Scientist: This nanobody covers a surface of helices, strands and loops on its target, an ABM domain-containing protein from Actinomycetes.

The target is: MKVMTEVSAIVEPGQEADLLDGFRRLLAEPRPDGLERTELLRGRDGAWRVQTLWRDQVALDQMRAAPEPPAAPRLFRQVGADPVLEVFRVEASTTDET

The starting binder is: QVQLQESGGGLVQAGGSLRLSCAASERNFSTVAMGWFRQAPGREREFLAQIELWVDKTYYAESVKDRTTISRDNAKNTVYLEMNNLNADDTGIYFCAAGFSSRPRLKENYGYWGQGTQVTVSS

Colleague: Numbering runs sequentially along each chain, without an antibody scheme. The structures, and every verdict on whether binding rises, falls or holds, are computed rather than measured. Each step is compared with the template, the best design so far.

Scientist: Does F29Y, in the binder's CDR1, damage the interface?

Colleague: No, predicted binding holds, and the template stays. Like Phe29, the tyrosine rests against target Asp61 and Ala65. It also reaches target Arg64, and binder Ser30 gains a hydrogen bond to Asp61, without evident benefit.

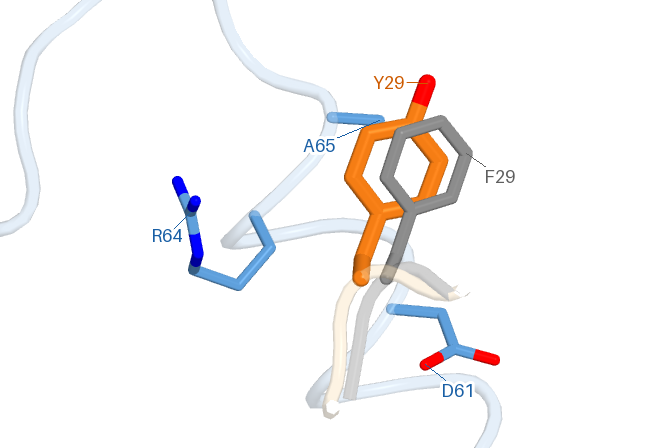
F29Y beside target Asp61, Arg64 and Ala65, with the old side chain gray, the new one orange and target residues blue. These views use one predicted model apiece and draw its polar contacts as dashes; a bond that most other predictions lack is treated as absent in the text.

Scientist: Should F29S with D56P bind worse than the template?

Colleague: No, it is predicted to bind better and becomes the template. Ser29 trades the ring's packing on target Ala65 for hydrogen bonds to Gln57 and Asp61 and contact with Arg64. In CDR2, Pro56 meets target Arg77, where Asp56 had no steady partner. Either replacement could be responsible.

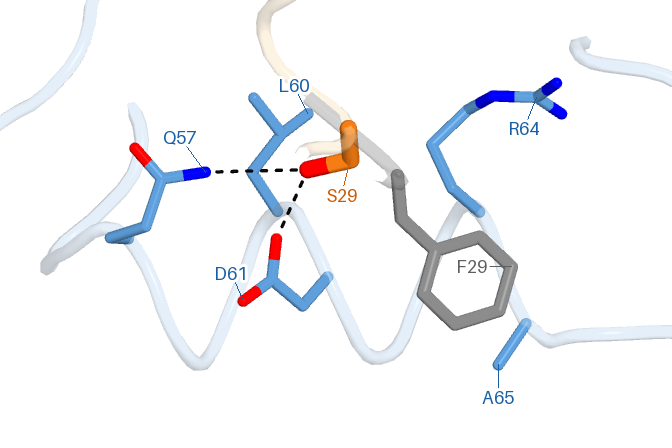
F29S near target Gln57, Asp61, Arg64 and Ala65.

Scientist: What are S101L and S102Q, in CDR3, likely to do?

Colleague: Likely diminish binding greatly. Ser101 hydrogen-bonds to target Glu86, while Ser102 bonds to the backbone of Leu85 through both backbone and side chain. The variant has no reliable pose, but larger residues may disrupt this close fit against the strand.

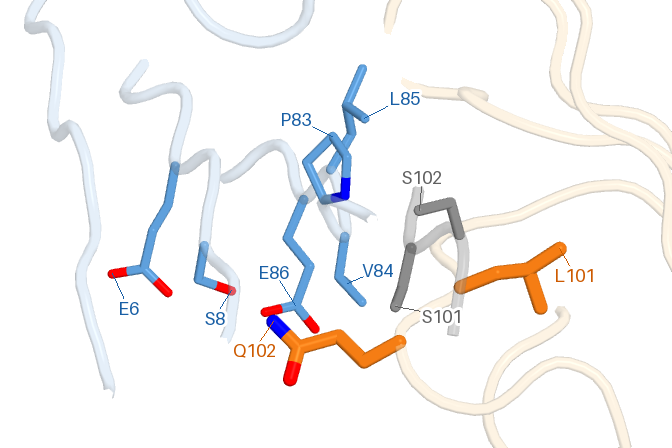
S101L and S102Q laid onto the earlier design's pose, near target Val84, Leu85 and Glu86.

Scientist: Is F100R worth pursuing?

Colleague: Yes, predicted binding improves, making it the template. Both residues pair their backbone with target Val87, while binder Ser29 loses its bond to Gln57 and Pro56 its packing on Arg77. The contacts don't explain the gain.

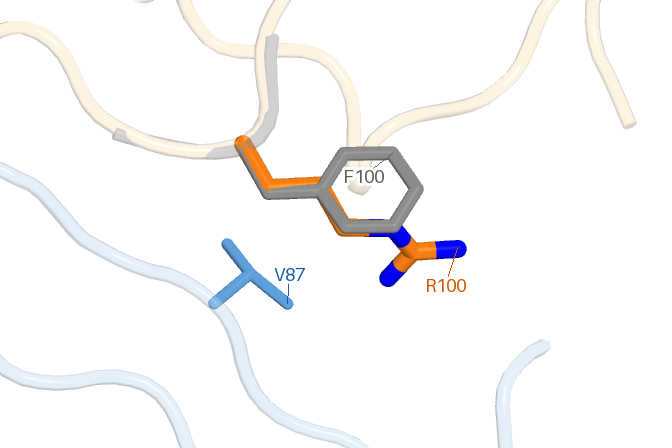
F100R beside target Val87.

Scientist: Is binding lost with V55Q and S102Y?

Colleague: Yes, predicted binding declines sharply, with no dependable pose. In the template, CDR2's Val55 lies against target Pro73 and Arg77, and Ser102 bonds to Leu85. Glutamine may pack less well, or tyrosine may crowd the strand.

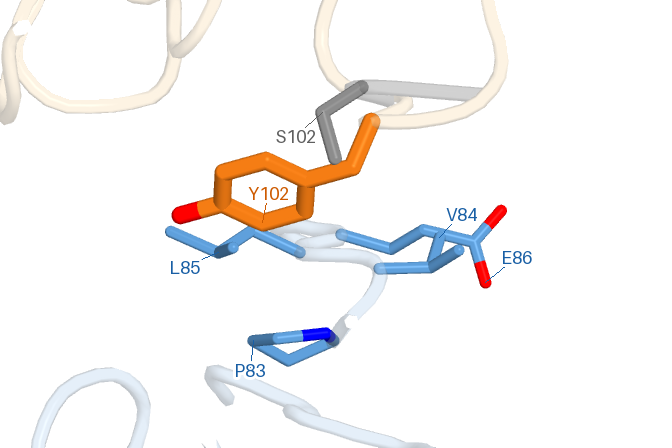
S102Y laid onto the earlier design's pose, near target Val84, Leu85 and Glu86.

Scientist: Do R100L and S101N harm the interface?

Colleague: Yes, binding likely suffers. Yet Leu100 keeps the backbone bond to target Val87, and Asn101 hydrogen-bonds to Glu86 as serine does. These contacts leave the decline unexplained.

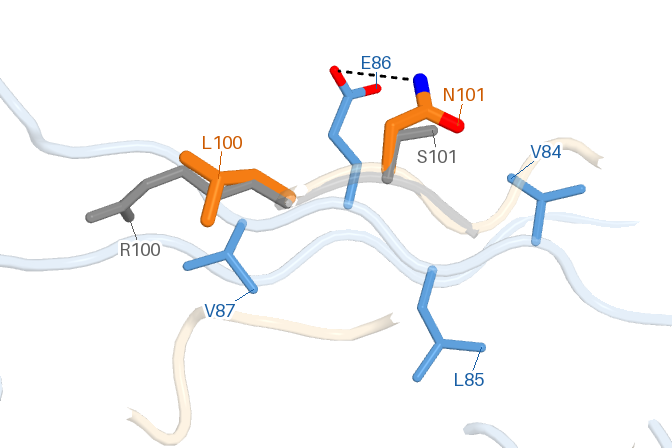
R100L and S101N near target Leu85, Glu86 and Val87.

Scientist: Would S30G with R103I fall below the template?

Colleague: Yes, far below in the predictions, and its pose is uncertain. Glycine lacks the side chain with which Ser30 bonds to target Gln57 and touches Val87. CDR3's Arg103 lies against target Val84 and forms a salt bridge with Glu86, which isoleucine cannot. Either loss might matter.

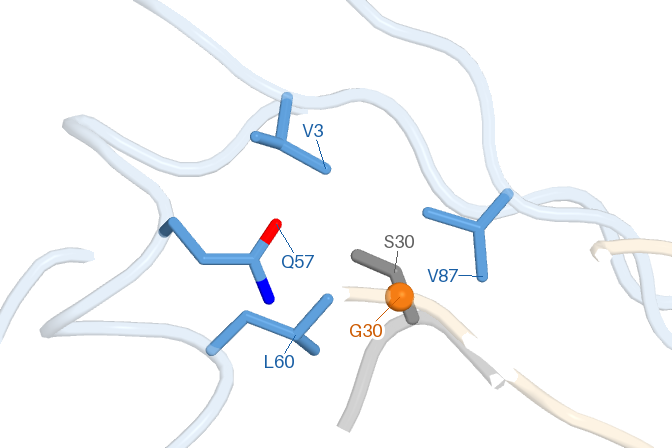
S30G near target Val3, Gln57, Leu60 and Val87.

Scientist: What should I expect from S30D with R100L?

Colleague: Much weaker predicted binding. Asp30 exchanges serine's contacts with target Gln57 and Val87 for a salt bridge to Arg89, while Leu100 retains the backbone bond to Val87. Target Arg64 bonds to the backbone of binder Ser29 instead of Leu53, suggesting the loops shift. A new salt bridge does not guarantee a gain.

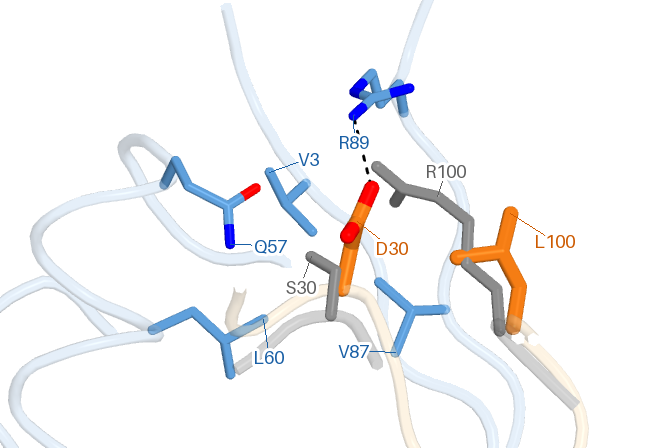
S30D and R100L near target Gln57, Val87 and Arg89.

Scientist: Is S29W with R103Y worth keeping?

Colleague: No, it is expected to bind far worse, and no convincing pose emerges. Ser29 nestles among target Leu60, Asp61 and Arg64, hydrogen-bonding to Asp61, and tryptophan may not fit there. Tyr103 also gives up the charge that pairs with target Glu86.

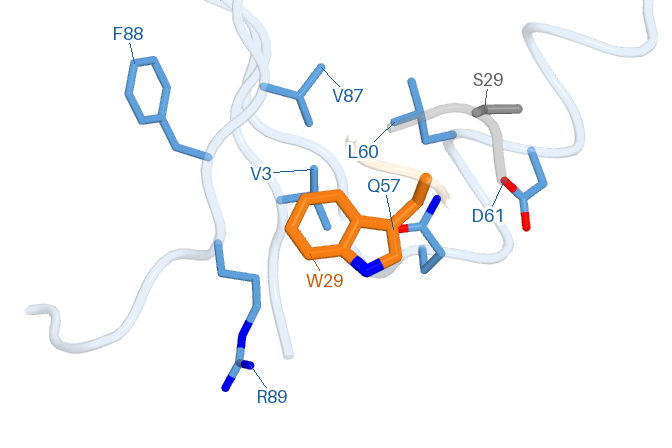
S29W laid onto the earlier design's pose, near target Gln57, Asp61, Val87 and Arg89.

Scientist: Does binding drop with S29D and Y59N?

Colleague: No, it is predicted to be preserved, so the template stays. Asp29 still touches target Asp61 and Arg64, though it loses serine's hydrogen bonds and sits near Asp61's like charge. CDR2's Tyr59 only grazes target Asp82, and Asn59 has no steady partner. Binder Trp54 gains contact with Val87, which might compensate.

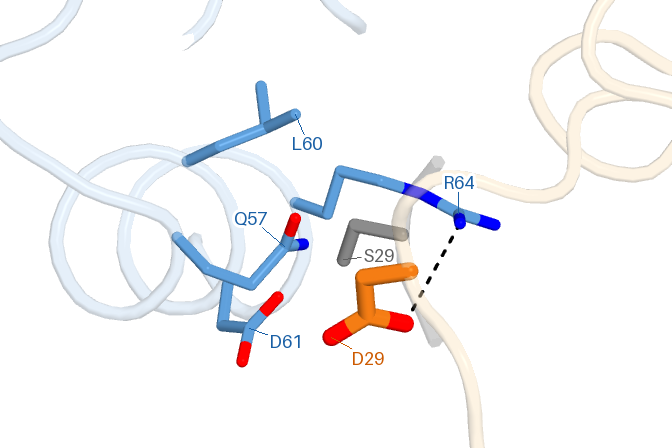
S29D near target Leu60, Asp61 and Arg64.

Scientist: Do P56F and Y59R weaken the interface?

Colleague: No, binding likely holds, again leaving the template unchanged. Pro56 only brushes target Arg77, and Phe56 finds no lasting contact. Arg59 forms a salt bridge with target Asp82, and binder Trp54 touches Thr5, for no net gain. Positions 56 and 59 seem peripheral.

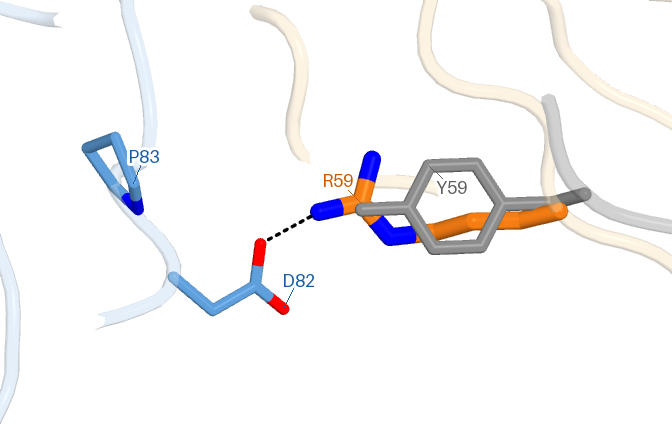
Y59R near target Asp82 and Pro83.

Scientist: Should T31I with R105G bind worse?

Colleague: No, it should bind better by the predictions, and it becomes the template. Neither position 31 in CDR1 nor 105 in CDR3 steadily touches the target, before or after. An effect on loop shape is conceivable, but the contacts offer no explanation.

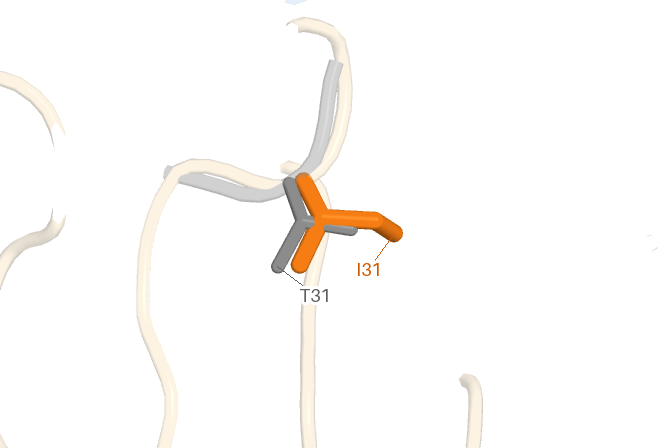
T31I, with no target residue close enough to be drawn.

Scientist: What are K57Y and S102A likely to do?

Colleague: Likely reduce binding substantially. In CDR2, Tyr57 swaps lysine's salt bridge with target Asp82 for packing and a hydrogen bond with Arg77. Ala102 keeps the backbone pairing with target Leu85 but lacks serine's hydroxyl bond, and binder Ser101 loses its bond to Glu86. The two replacements' effects can't be separated.

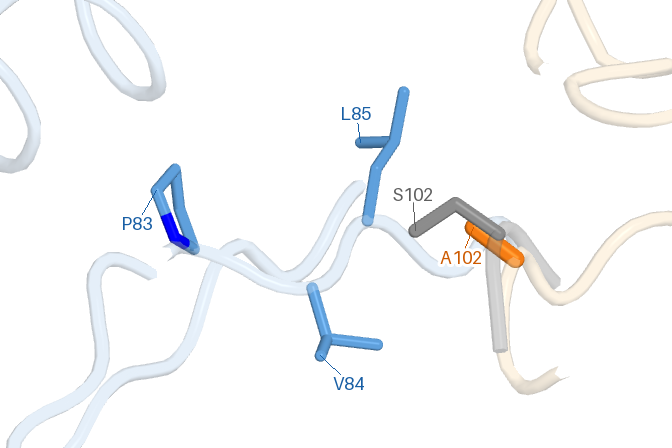
S102A near target Pro83, Val84 and Leu85.

Scientist: Is S102N alone worth pursuing?

Colleague: No, predicted binding is far worse. Asn102 keeps both bonds to target Leu85 and adds packing on Val84 and Leu85. Binder Glu52 and Val55 even gain contacts with target Arg77 and Pro70. But Ser101 again loses its bond to Glu86. Since alanine, glutamine and tyrosine also appear in much poorer variants, I infer that this position needs both serine's small size and its hydroxyl.

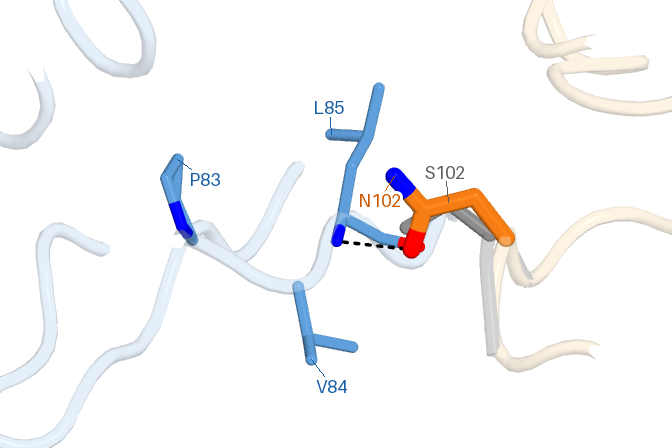
S102N near target Pro83, Val84 and Leu85.

Scientist: Is binding lost with S29W by itself?

Colleague: Yes, it falls steeply in the predictions. Trp29 leaves serine's place by target Asp61 to lie against Val3, Gln57, Val87, Phe88 and Arg89. Despite new hydrogen bonds to Gln57 and Arg64, its binder neighbours Asn28 and Ser30 both lose their bonds to Gln57. Phenylalanine and tyrosine fare alike in the starting design, so perhaps it takes the larger indole to displace this loop.

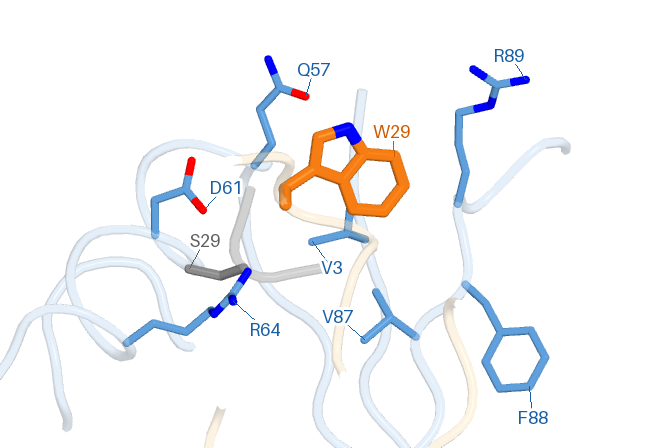
S29W among target Val3, Gln57, Asp61, Val87 and Arg89.

Scientist: Does S30R damage the interface?

Colleague: Yes, binding likely suffers badly. Arg30 keeps serine's contacts with target Gln57 and Val87 but approaches the like charge of Arg89. Binder Asn28 loses its bond to Gln57, and Ser29 its backbone bond to Asp61. Repulsion may contribute, though the aspartate and glycine variants also fare poorly, hinting at a fit specific to serine.

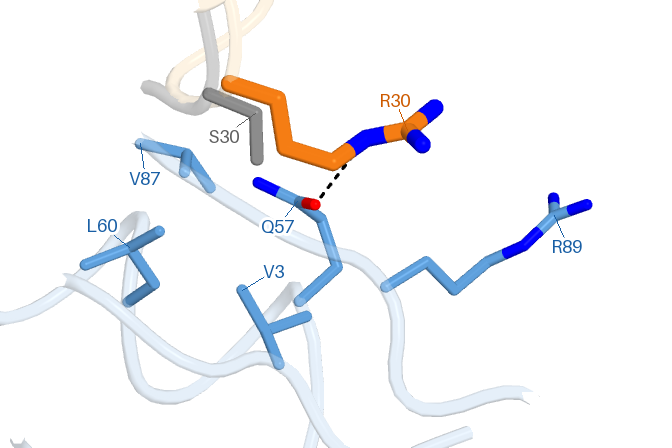
S30R near target Gln57, Val87 and Arg89.

Scientist: Would S30W with V32I bind worse than the template?

Colleague: Yes, far worse, as modelled. Trp30 still bonds to target Gln57 but leaves Val87 for Val3 and Arg89. Ile32, also in CDR1, adds Val87 to valine's contact with target Leu85. The same Asn28 and Ser29 bonds vanish as with Arg30, so bulk at position 30 plausibly unsettles the loop.

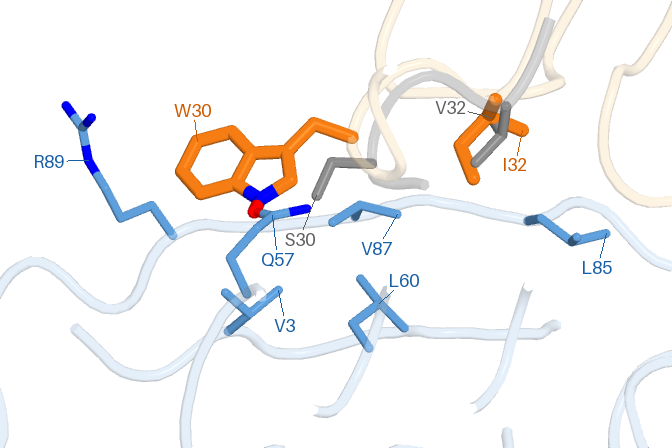
S30W and V32I near target Gln57, Leu85, Val87 and Arg89.

Scientist: Which design comes out best overall?

Colleague: The one carrying F29S, T31I, D56P, F100R and R105G. It is predicted to bind far better than the start, with moderate confidence in its modelled interface.

Its sequence is: QVQLQESGGGLVQAGGSLRLSCAASERNSSIVAMGWFRQAPGREREFLAQIELWVPKTYYAESVKDRTTISRDNAKNTVYLEMNNLNADDTGIYFCAAGRSSRPGLKENYGYWGQGTQVTVSS

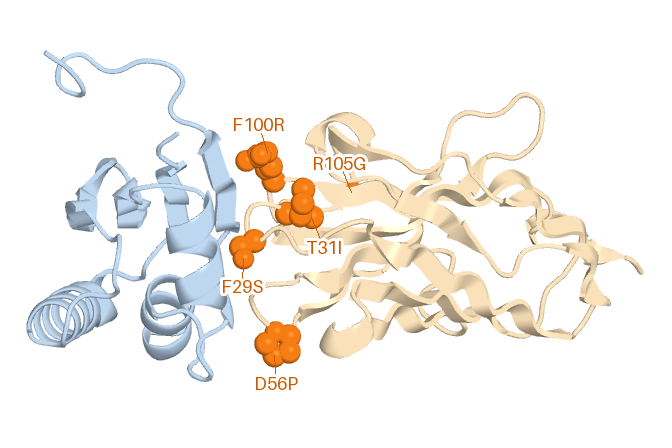
The final complex, target pale blue and binder pale orange, with side chains that differ from the start as orange spheres.

Scientist: So what does this target want from a binder?

Colleague: The predictions favor CDR3 lying along the target strand from Val84 to Val87. Binder Arg100 and Ser102 pair with its backbone, Ser101 bonds to Glu86, and Arg103 rests on Val84. Arginine outdoes phenylalanine at 100, and serine is best left at 102.

Against the helix, they favor small polar CDR1 residues, with binder Asn28 and Ser30 bonding to target Gln57, and Ser29 to Asp61. Binder Val32 covers Leu85, the large aromatic Trp54 lies against Leu60, Met63, Arg64, Pro70 and Leu85, and the positive Lys57 pairs with Asp82. Trp54 is never varied, and positions 32, 57, 101 and 103 change only in pairs, so their requirements are less certain.

The predictions disfavor tryptophan at 29, bulk or charge at 30, and extra contacts that come at the expense of neighbouring hydrogen bonds.